# Designing a minibinder against a DUF4265 domain-containing protein

The target is a DUF4265 domain-containing protein from the PVC group.

Target sequence: MFKLEFGIIHNNCPTNQLSRHFPDTHFTSPGGFVIRPGLVEEVLVIDDSNDEVVDSVMHFLNNTPGYEECELLERTLDRAFIRWQASCSPKAFCSQVVDKNRAFKIGNEVQHEGLERWTVACFTRDQADQIIEDLKDLGEVKIAEITETSWDEVLY

Starting binder: PTREELERVIRQFAARLLAELIRIARANGHSLGDEKIQMEILYFMVKLLIHLNKLAKYVMENPGRYTLEDFRRRSEEIFDKVADKFEWTMENL

Here is the predicted structure of the unmutated complex.
């Protein structure tokens, strides 16, 4: 088993734009889905439950073209959860590259200051190498590190 | 439910999925001697294990909220989705 840790700058991702506007905030996405061509829905997780931070993000989402709907779902002691819909190009999710190359996401992707970071598990080094090459079509790959890992780290 | 109970259910679903994936591959005219088919089976097996281990962790982190039967029911839904995606893949190789 191989672990690929990568970081990419890809400007067509709405969460990437958000992370550049709020550079002190880490954004994660546990998942989303396509509502229709050109429109996606996603849960956005803010790694900060501070009212001023959350309110500023909600204000930005409500007043920025391309963000269609947003709703604060939940706030815990240390995180906030937001449902949002965004207009996007029908390309170019890192998840499609990962899935096409038969790799597995480990944990959630994190976006901070316009850098989208992933950790993925691959059966072979060649799969990790191919993901790095395919990611170049999406944006600028800033980080790409391949290390050996165990099934225990991948499954548990 | 205990971790041991959840892990036992996961092993049961894993054994069921392996048998089902083999059946689907053969039903679509594929050979289990083919390395591409072996890799696809392994990929979908690992997908199930990742999802069920995440679900088990969620159940453990919310004690008193979910029964073992709740876990089985959700695991069955995940099993069905994984098997359906594998079948589509075998039909379109």
């Amino acid at each position: 088993m191989f672990k690929l840790e990568f970081g990419i700058i890809h400007n067509n991702c709405p969460t990437n734009q958000l992370s550049r506007h709020f550079p002190d905030t880490h954004f994660t996405s546990p998942g989303g889905f396509v509502i229709r061509p050109g429109l996606v829905e996603e849960v956005l997780v803010i790694d900060d439950s501070n009212d001023e931070v959350v309110d500023s993000v909600m204000h930005f989402l409500n007043n920025t073209p391309g963000y269609e709907e947003c709703e604060l779902l939940e706030r815990t002691l240390d995180r906030a959860f937001i449902r949002w819909q965004a207009s996007c190009s029908p390309k170019a999710f890192c998840s499609q590259v990962v899935d096409k190359n038969r790799a597995f996401k480990i944990g959630n992707e994190v976006q901070h200051e316009g850098l989208e970071r992933w950790t993925v598990a691959c059966f072979t080094r060649d799969q990790a190498d191919q993901i790095i090459e395919d990611l170049k079509d999406l944006g600028e790959v800033k980080i790409a590190e391949i290390t050996e890992t165990s099934w225990d780290e991948v499954l548990y | 439910p205990t971790r041991e109970e959840l892990e036992r259910v996961i092993r049961q679903f894993a054994a069921r999925l392996l048998a089902e994936l083999i059946r689907i591959a053969r039903a679509n005219g594929h050979s289990l001697g083919d390395e591409k088919i072996q890799m696809e089976i392994l990929y979908f097996m690992v997908k199930l294990l990742i999802h069920l281990n995440k679900l088990a962790k969620y159940v453990m982190e919310n004690p008193g909220r979910y029964t073992l039967e709740d876990f089985r029911r959700r695991s069955e839904e995940i099993f069905d989705k994984v098997a359906d995606k594998f079948e589509w893949t075998m039909e379109n190789l």

None of these binders has been made or tested, so all structures and binding effects are computed predictions.

## p.Val46Tyr and p.Leu49Val

The incumbent, meaning the best design so far, is the starting binder. On its second helix, Val46 packs against target Phe104, Phe123 and Trp151, while Leu49 grazes target Leu155. Following these replacements, the binder is predicted to bind much less tightly. No reliable pose emerges. Tyrosine may be too large for valine's aromatic niche, though the two effects can't be separated.

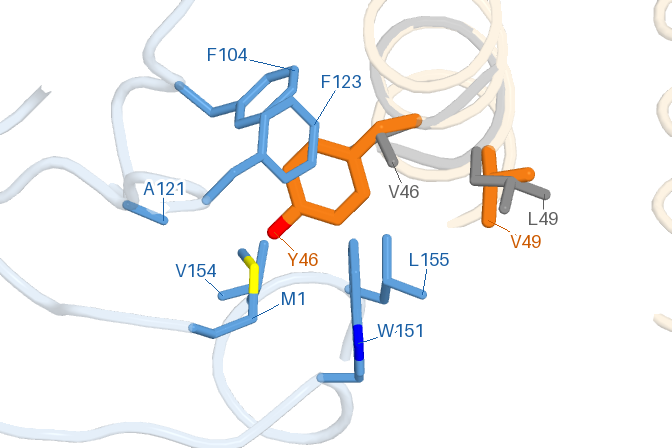
Replacements p.Val46Tyr and p.Leu49Val on the incumbent's pose near target Phe104, Phe123, Trp151 and Leu155, with old side chains gray, new ones orange and target residues blue. Here and below, any dashes link polar atoms that lie close in one sampled model; the text goes by what most predictions agree on, which may be fewer bonds.

## p.Met39Gln

Binder Met39, earlier on helix 2, rests on target Phe123. This mutant's predicted binding far outperforms the incumbent's, so it takes over.

Gln39 itself has no lasting contact with the target. Elsewhere, binder Tyr43 and Lys54 gain hydrogen bonds to the backbone of target Ala103 and Pro30, respectively, and binder Lys47 settles against target Phe33. The helix may be seating better, but the contacts don't show why glutamine allows that.

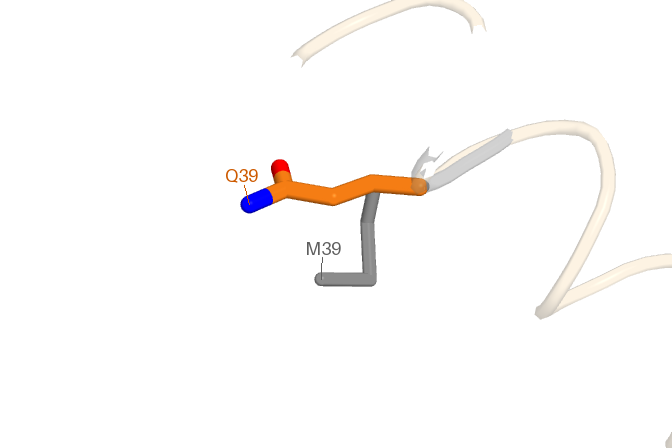
Replacement p.Met39Gln, with the earlier binder overlaid on the mutant's pose and no target residue near enough to draw.

## p.Leu42Lys

One turn along, binder Leu42 also leans on target Phe123. The lysine mutant is expected to bind far less tightly than the incumbent. It can't be placed on the target with confidence, plausibly because a charged side chain is costly in a spot suited to nonpolar packing.

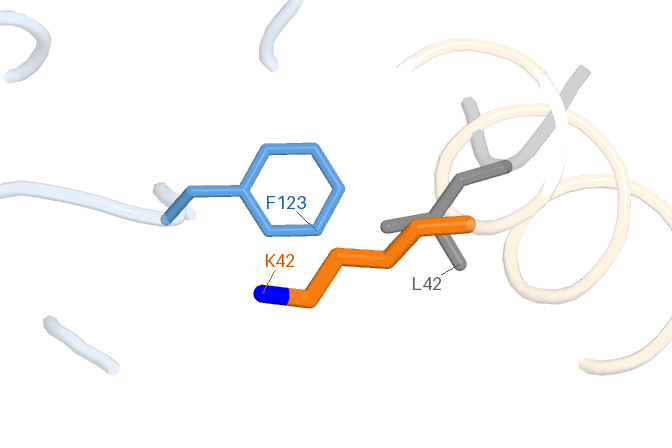
Replacement p.Leu42Lys beside target Phe123.

## p.Ala56Arg

Binder Ala56, late in helix 2, makes no consistent target contact. Swap in arginine and you get a weaker predicted binder.

Arg56 just brushes target Tyr156, whose backbone gains a hydrogen bond from binder Lys57. However, binder Asn53 loses its hydrogen bond to the target Leu155 backbone, and binder Arg65 loses its salt bridge to target Glu74. The long side chain probably disturbs more than it adds.

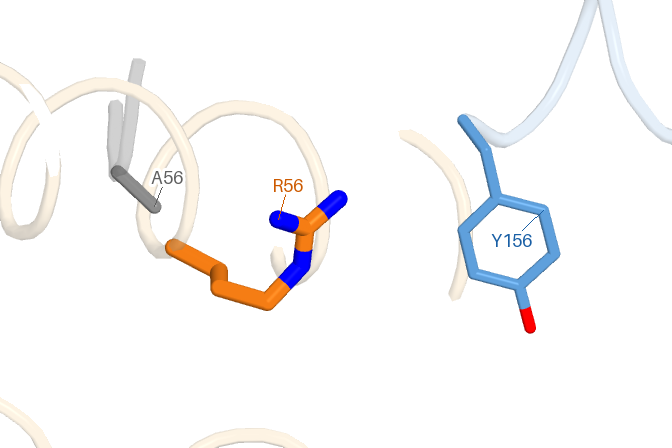
Replacement p.Ala56Arg beside target Tyr156.

## p.Leu42Phe and p.Lys54Asp

Binder Leu42 contacts target Phe123, and binder Lys54 hydrogen-bonds to the backbone of target Pro30 and Gly107. Against the incumbent, this pair is predicted to be much weaker, with no dependable pose. Aspartate is short and can't donate hydrogen bonds to backbone carbonyls as lysine can, while phenylalanine might crowd position 42. Either could be responsible.

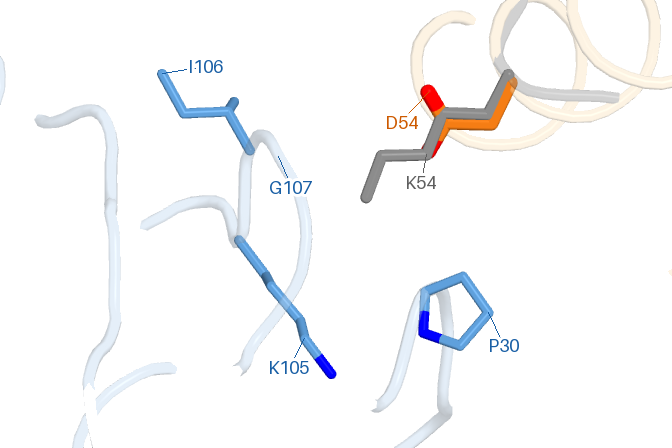
Replacement p.Lys54Asp on the incumbent's pose, with target Pro30, Lys105, Ile106 and Gly107.

## p.Trp88Tyr

On the binder's third helix, Trp88 lies against target Arg36 and Pro37. With tyrosine there, the binder is expected to hold the target less tightly. Tyr88 keeps both partners, so the contacts alone don't explain the drop. Perhaps tryptophan's larger ring covers the arginine and proline more fully.

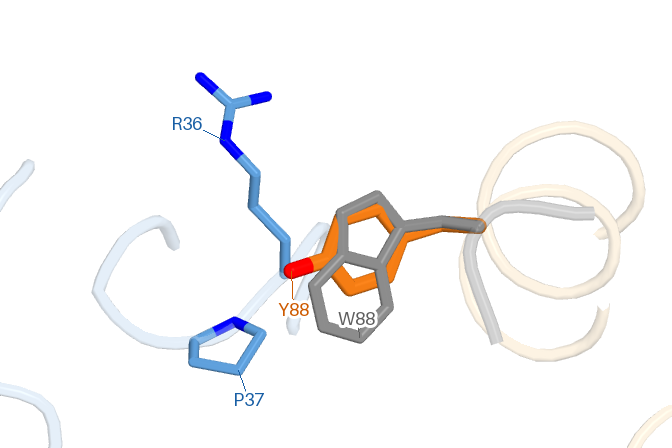
Replacement p.Trp88Tyr beside target Arg36 and Pro37.

## p.Lys81Asp

Binder Lys81, also on helix 3, packs against target Phe33 and forms a salt bridge with target Glu41. The mutant's modelled binding falls far short of the incumbent's.

Asp81 holds neither partner, and its negative charge is likely repelled by the glutamate. Binder Lys47 also shifts from target Phe33 to Phe104, and the links from binder Lys54 to target Pro30 and binder Arg65 to target Glu74 disappear.

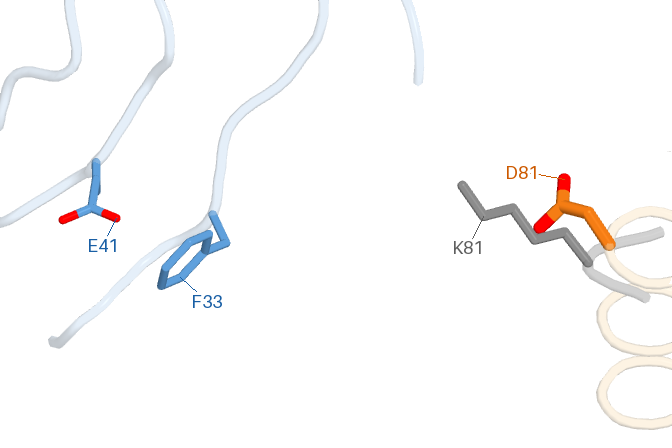
Replacement p.Lys81Asp beside target Phe33 and Glu41.

## p.Lys47Arg and p.Val82Phe

Binder Lys47 and Val82 touch target Phe33 from helices 2 and 3. This mutant is predicted to bind far less tightly than the incumbent, and its placement is uncertain. Both replacements add bulk around one ring, so crowding is a reasonable guess, though neither is tried alone.

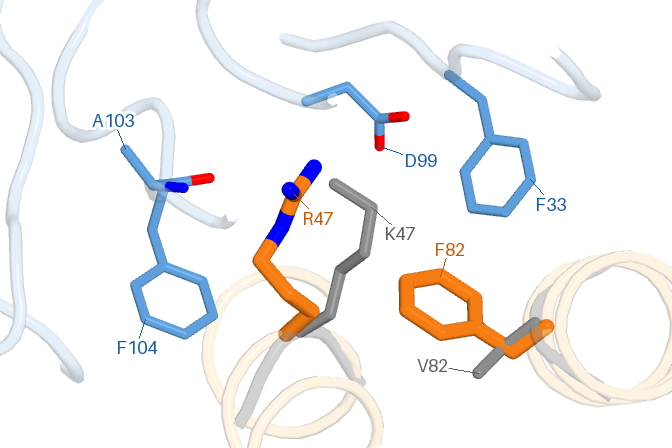
Replacements p.Lys47Arg and p.Val82Phe on the incumbent's pose, with target Phe33, Asp99, Ala103 and Phe104.

## p.Lys85Asn

Binder Lys85, on helix 3, packs on target Val34 and Ile35 and hydrogen-bonds to the Val34 backbone. It forms a salt bridge with target Asp99 but also sits near the positive target Arg102. Put in asparagine and the binder comes out stronger in the prediction, becoming the incumbent.

Asn85 hydrogen-bonds to the backbone of both target Val34 and Ile35 and still packs on Ile35. Binder Lys47 leaves target Phe33 to take over the Asp99 salt bridge, and binder Lys54 adds a bond to the target Lys105 backbone and packing on target Ile106. A neutral amide probably suits this exposed strand while removing the repulsion from Arg102.

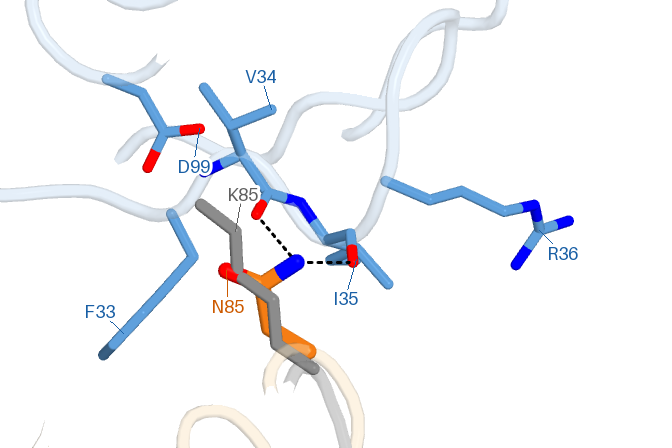
Replacement p.Lys85Asn among target Phe33, Val34, Ile35, Arg36 and Asp99.

## p.Tyr66Lys

Binder Tyr66, in the loop between helices 2 and 3, hydrogen-bonds to target Glu74. Lysine versus the incumbent is about equivalent in predicted binding, so tyrosine stays. Lys66 forms a salt bridge with Glu74, and binder Tyr58 gains a hydrogen bond to it too. Exchanging one polar contact for another may gain little where water can compete.

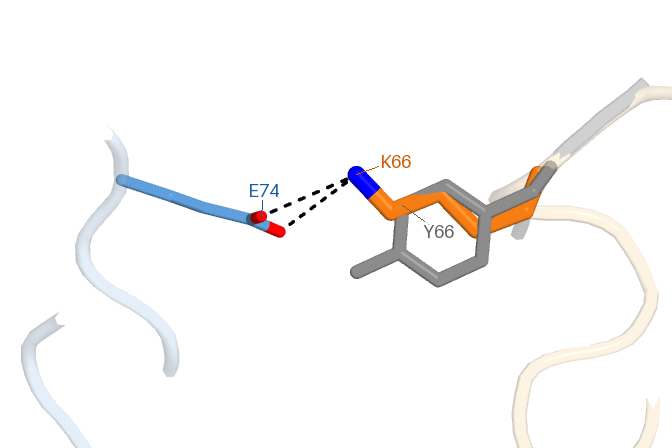
Replacement p.Tyr66Lys beside target Glu74.

## p.Ile50Glu

Midway along helix 2, binder Ile50 nestles against target Phe104, Val154 and Leu155. After this replacement, the binder is expected to bind much more loosely. No convincing complex forms, most likely because a carboxylate would have to give up its water to sit among three hydrophobic side chains.

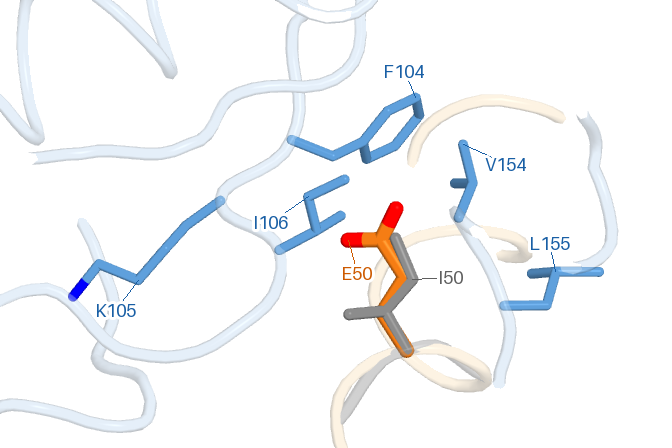
Replacement p.Ile50Glu on the incumbent's pose, with target Phe104, Lys105, Ile106, Val154 and Leu155.

## p.Ile50Val and p.Trp88Gln

Binder Ile50 fills that same hydrophobic patch, and binder Trp88 covers target Arg36 and Pro37. The double mutant badly underperforms the incumbent in predicted binding and has no trustworthy pose. Valine removes a carbon and glutamine removes the ring, so both may thin the packing. The tyrosine result makes position 88 a suspect, but it doesn't clear valine.

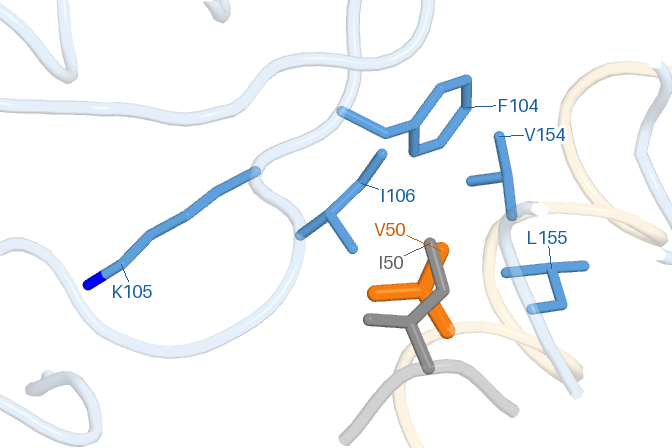
Replacement p.Ile50Val near target Phe104, Lys105, Ile106, Val154 and Leu155.

## p.Val46Ala

In the incumbent, binder Val46 packs against target Phe104 and Trp151. The alanine mutant is modelled as binding far less tightly.

Ala46 still touches both rings, but binder His51 loses its packing on target Gly31, and binder Asn53 loses both its bond to the target Leu155 backbone and its packing on target Tyr156. Valine's two extra methyl groups may hold the helix where those more distant contacts can form.

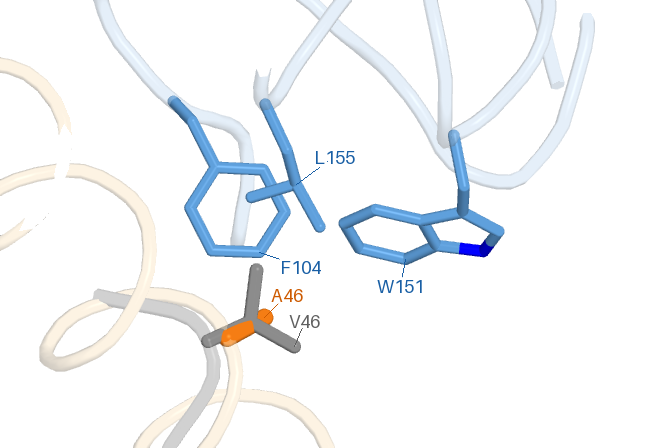
Replacement p.Val46Ala near target Phe104, Trp151 and Leu155.

## p.Tyr66Leu

Binder Tyr66 again starts with its hydrogen bond to target Glu74. Swap in leucine and predicted binding stays about level, so the incumbent remains. Leu66 has no stable target contact, and binder Lys54 and Tyr58 stop packing on target Gly107 and Phe81, respectively. With tyrosine, lysine and leucine all comparable, this loop position seems to contribute little.

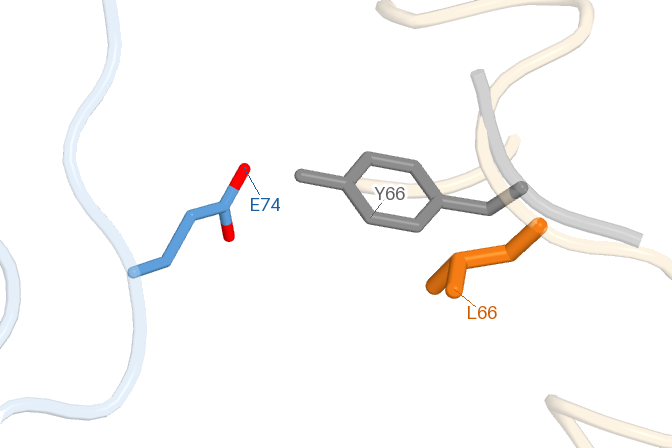
Replacement p.Tyr66Leu beside target Glu74.

## p.Glu40Val and p.Arg74Gly

Binder Glu40, on helix 2, forms a salt bridge with target Arg102, while binder Arg74, on helix 3, only skims target Val43. Compared with the incumbent, the mutant is far weaker in the prediction and lacks a reliable pose. Valine can't pair with arginine, and glycine tends to destabilize helices, so the cause could lie in the interface, the fold or both.

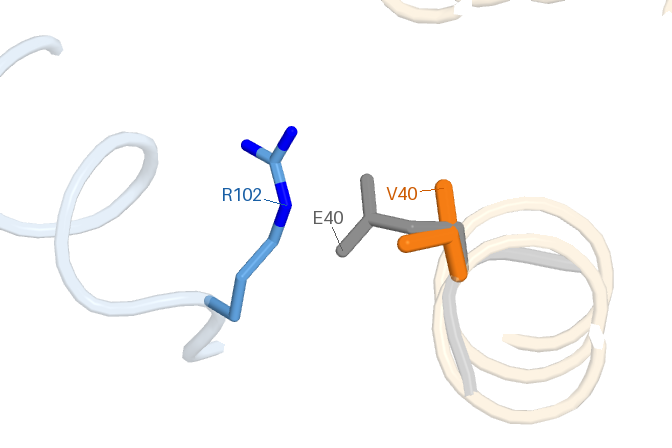
Replacement p.Glu40Val on the incumbent's pose, beside target Arg102.

## p.Lys81Tyr

Binder Lys81 packs along target Phe33 and Glu41 and pairs with the glutamate's charge. With this replacement, the binder is predicted to bind less tightly.

Tyr81 keeps the packing, adds target Ile35 and hydrogen-bonds to Glu41, while binder Asn53 gains packing on target Leu155. The extra contacts apparently don't repay the lost salt bridge. That fits the order at this position: positive lysine, then neutral tyrosine, with negative aspartate suffering the larger drop.

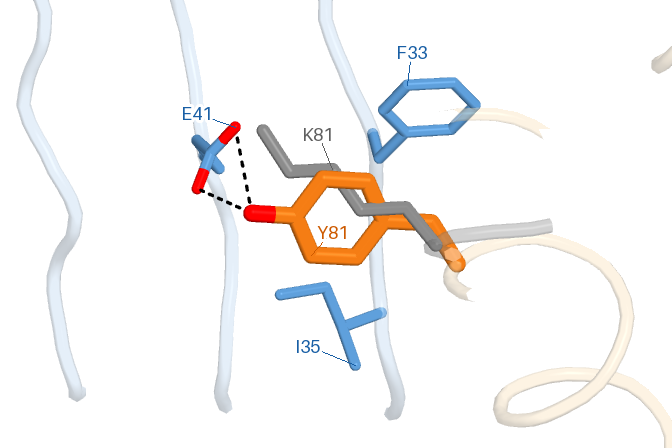
Replacement p.Lys81Tyr near target Phe33, Ile35 and Glu41.

## p.Gln39Phe and p.Asn85Gln

Binder Gln39 has no persistent target contact, while binder Asn85 bonds to the backbone of target Val34 and Ile35 and packs on Ile35. This mutant's predicted binding outperforms the incumbent's, and both replacements are kept.

Phe39 packs against target Arg102 and Phe123, partners that suit an aromatic ring. Gln85 keeps the Val34 bond, gives up Ile35 and reaches target Asp99 with a hydrogen bond while staying uncharged. Either replacement, or both, could supply the gain.

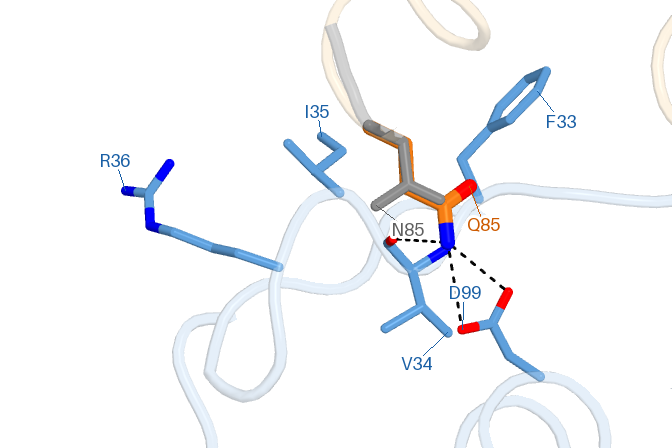
Replacement p.Asn85Gln among target Phe33, Val34, Ile35, Arg36 and Asp99.

## p.Glu40Ala and p.Lys54Tyr

Binder Glu40 pairs with target Arg102. Binder Lys54 hydrogen-bonds to the backbone of target Pro30, Lys105 and Gly107 and packs on Ile106 and Gly107. The mutant is expected to bind far less tightly than the incumbent, and no credible pose is found. Alanine removes the salt bridge, and tyrosine probably can't reproduce lysine's cluster of backbone bonds, but their shares of the loss are unknown.

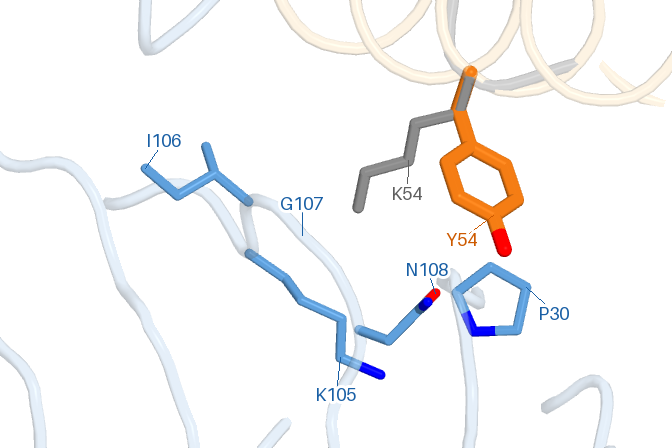
Replacement p.Lys54Tyr on the incumbent's pose, with target Pro30, Lys105, Ile106, Gly107 and Asn108.

## The resulting design

The best design overall differs from the start by p.Met39Phe and p.Lys85Gln, reached by way of Gln39 and Asn85. It is predicted to bind far better than the starting binder, with a confidently modelled interface.

Final binder: PTREELERVIRQFAARLLAELIRIARANGHSLGDEKIQFEILYFMVKLLIHLNKLAKYVMENPGRYTLEDFRRRSEEIFDKVADQFEWTMENL

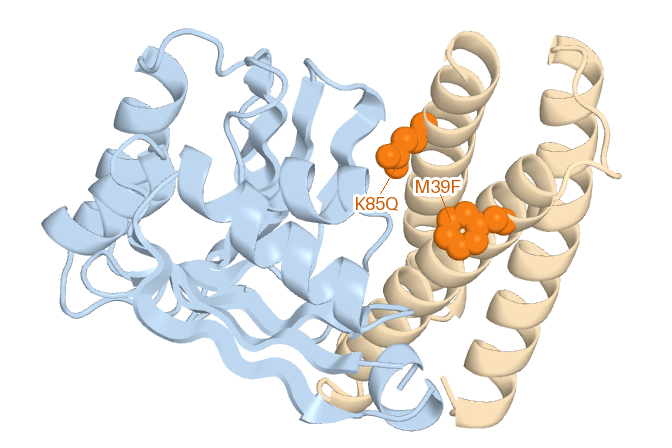
The whole final complex, with the target pale blue, the binder pale orange and side chains that differ from the start as orange spheres.

## What this target wants from a binder

The predictions favor closely fitted hydrophobic side chains on binder helix 2: Val46 against target Phe104 and Trp151, Ile50 against target Phe104, Val154 and Leu155, and leucine at 42. Avoid charge at 42 or 50 and shrinking 46. Binder Tyr43 also packs on target Arg102, Ala103 and Phe104, though it is never varied. Phenylalanine at 39 is favored in combination with Gln85.

On helix 3, the predictions favor positive Lys81 facing target Glu41, a neutral amide at 85 bonding to the target strand at Val34, and tryptophan's broad ring at 88 over target Arg36 and Pro37. An acid at 81 is especially costly.

It also looks prudent to keep binder Glu40 opposite target Arg102, Lys47 opposite target Asp99, Lys54 among the target's loop backbones, and Val82 on target Phe33, although these are only changed in double mutants. Binder position 66 tolerates varied chemistry, while 56 does better with alanine than arginine. Added contacts alone don't guarantee better predicted binding, so check what each replacement does to the rest of the interface.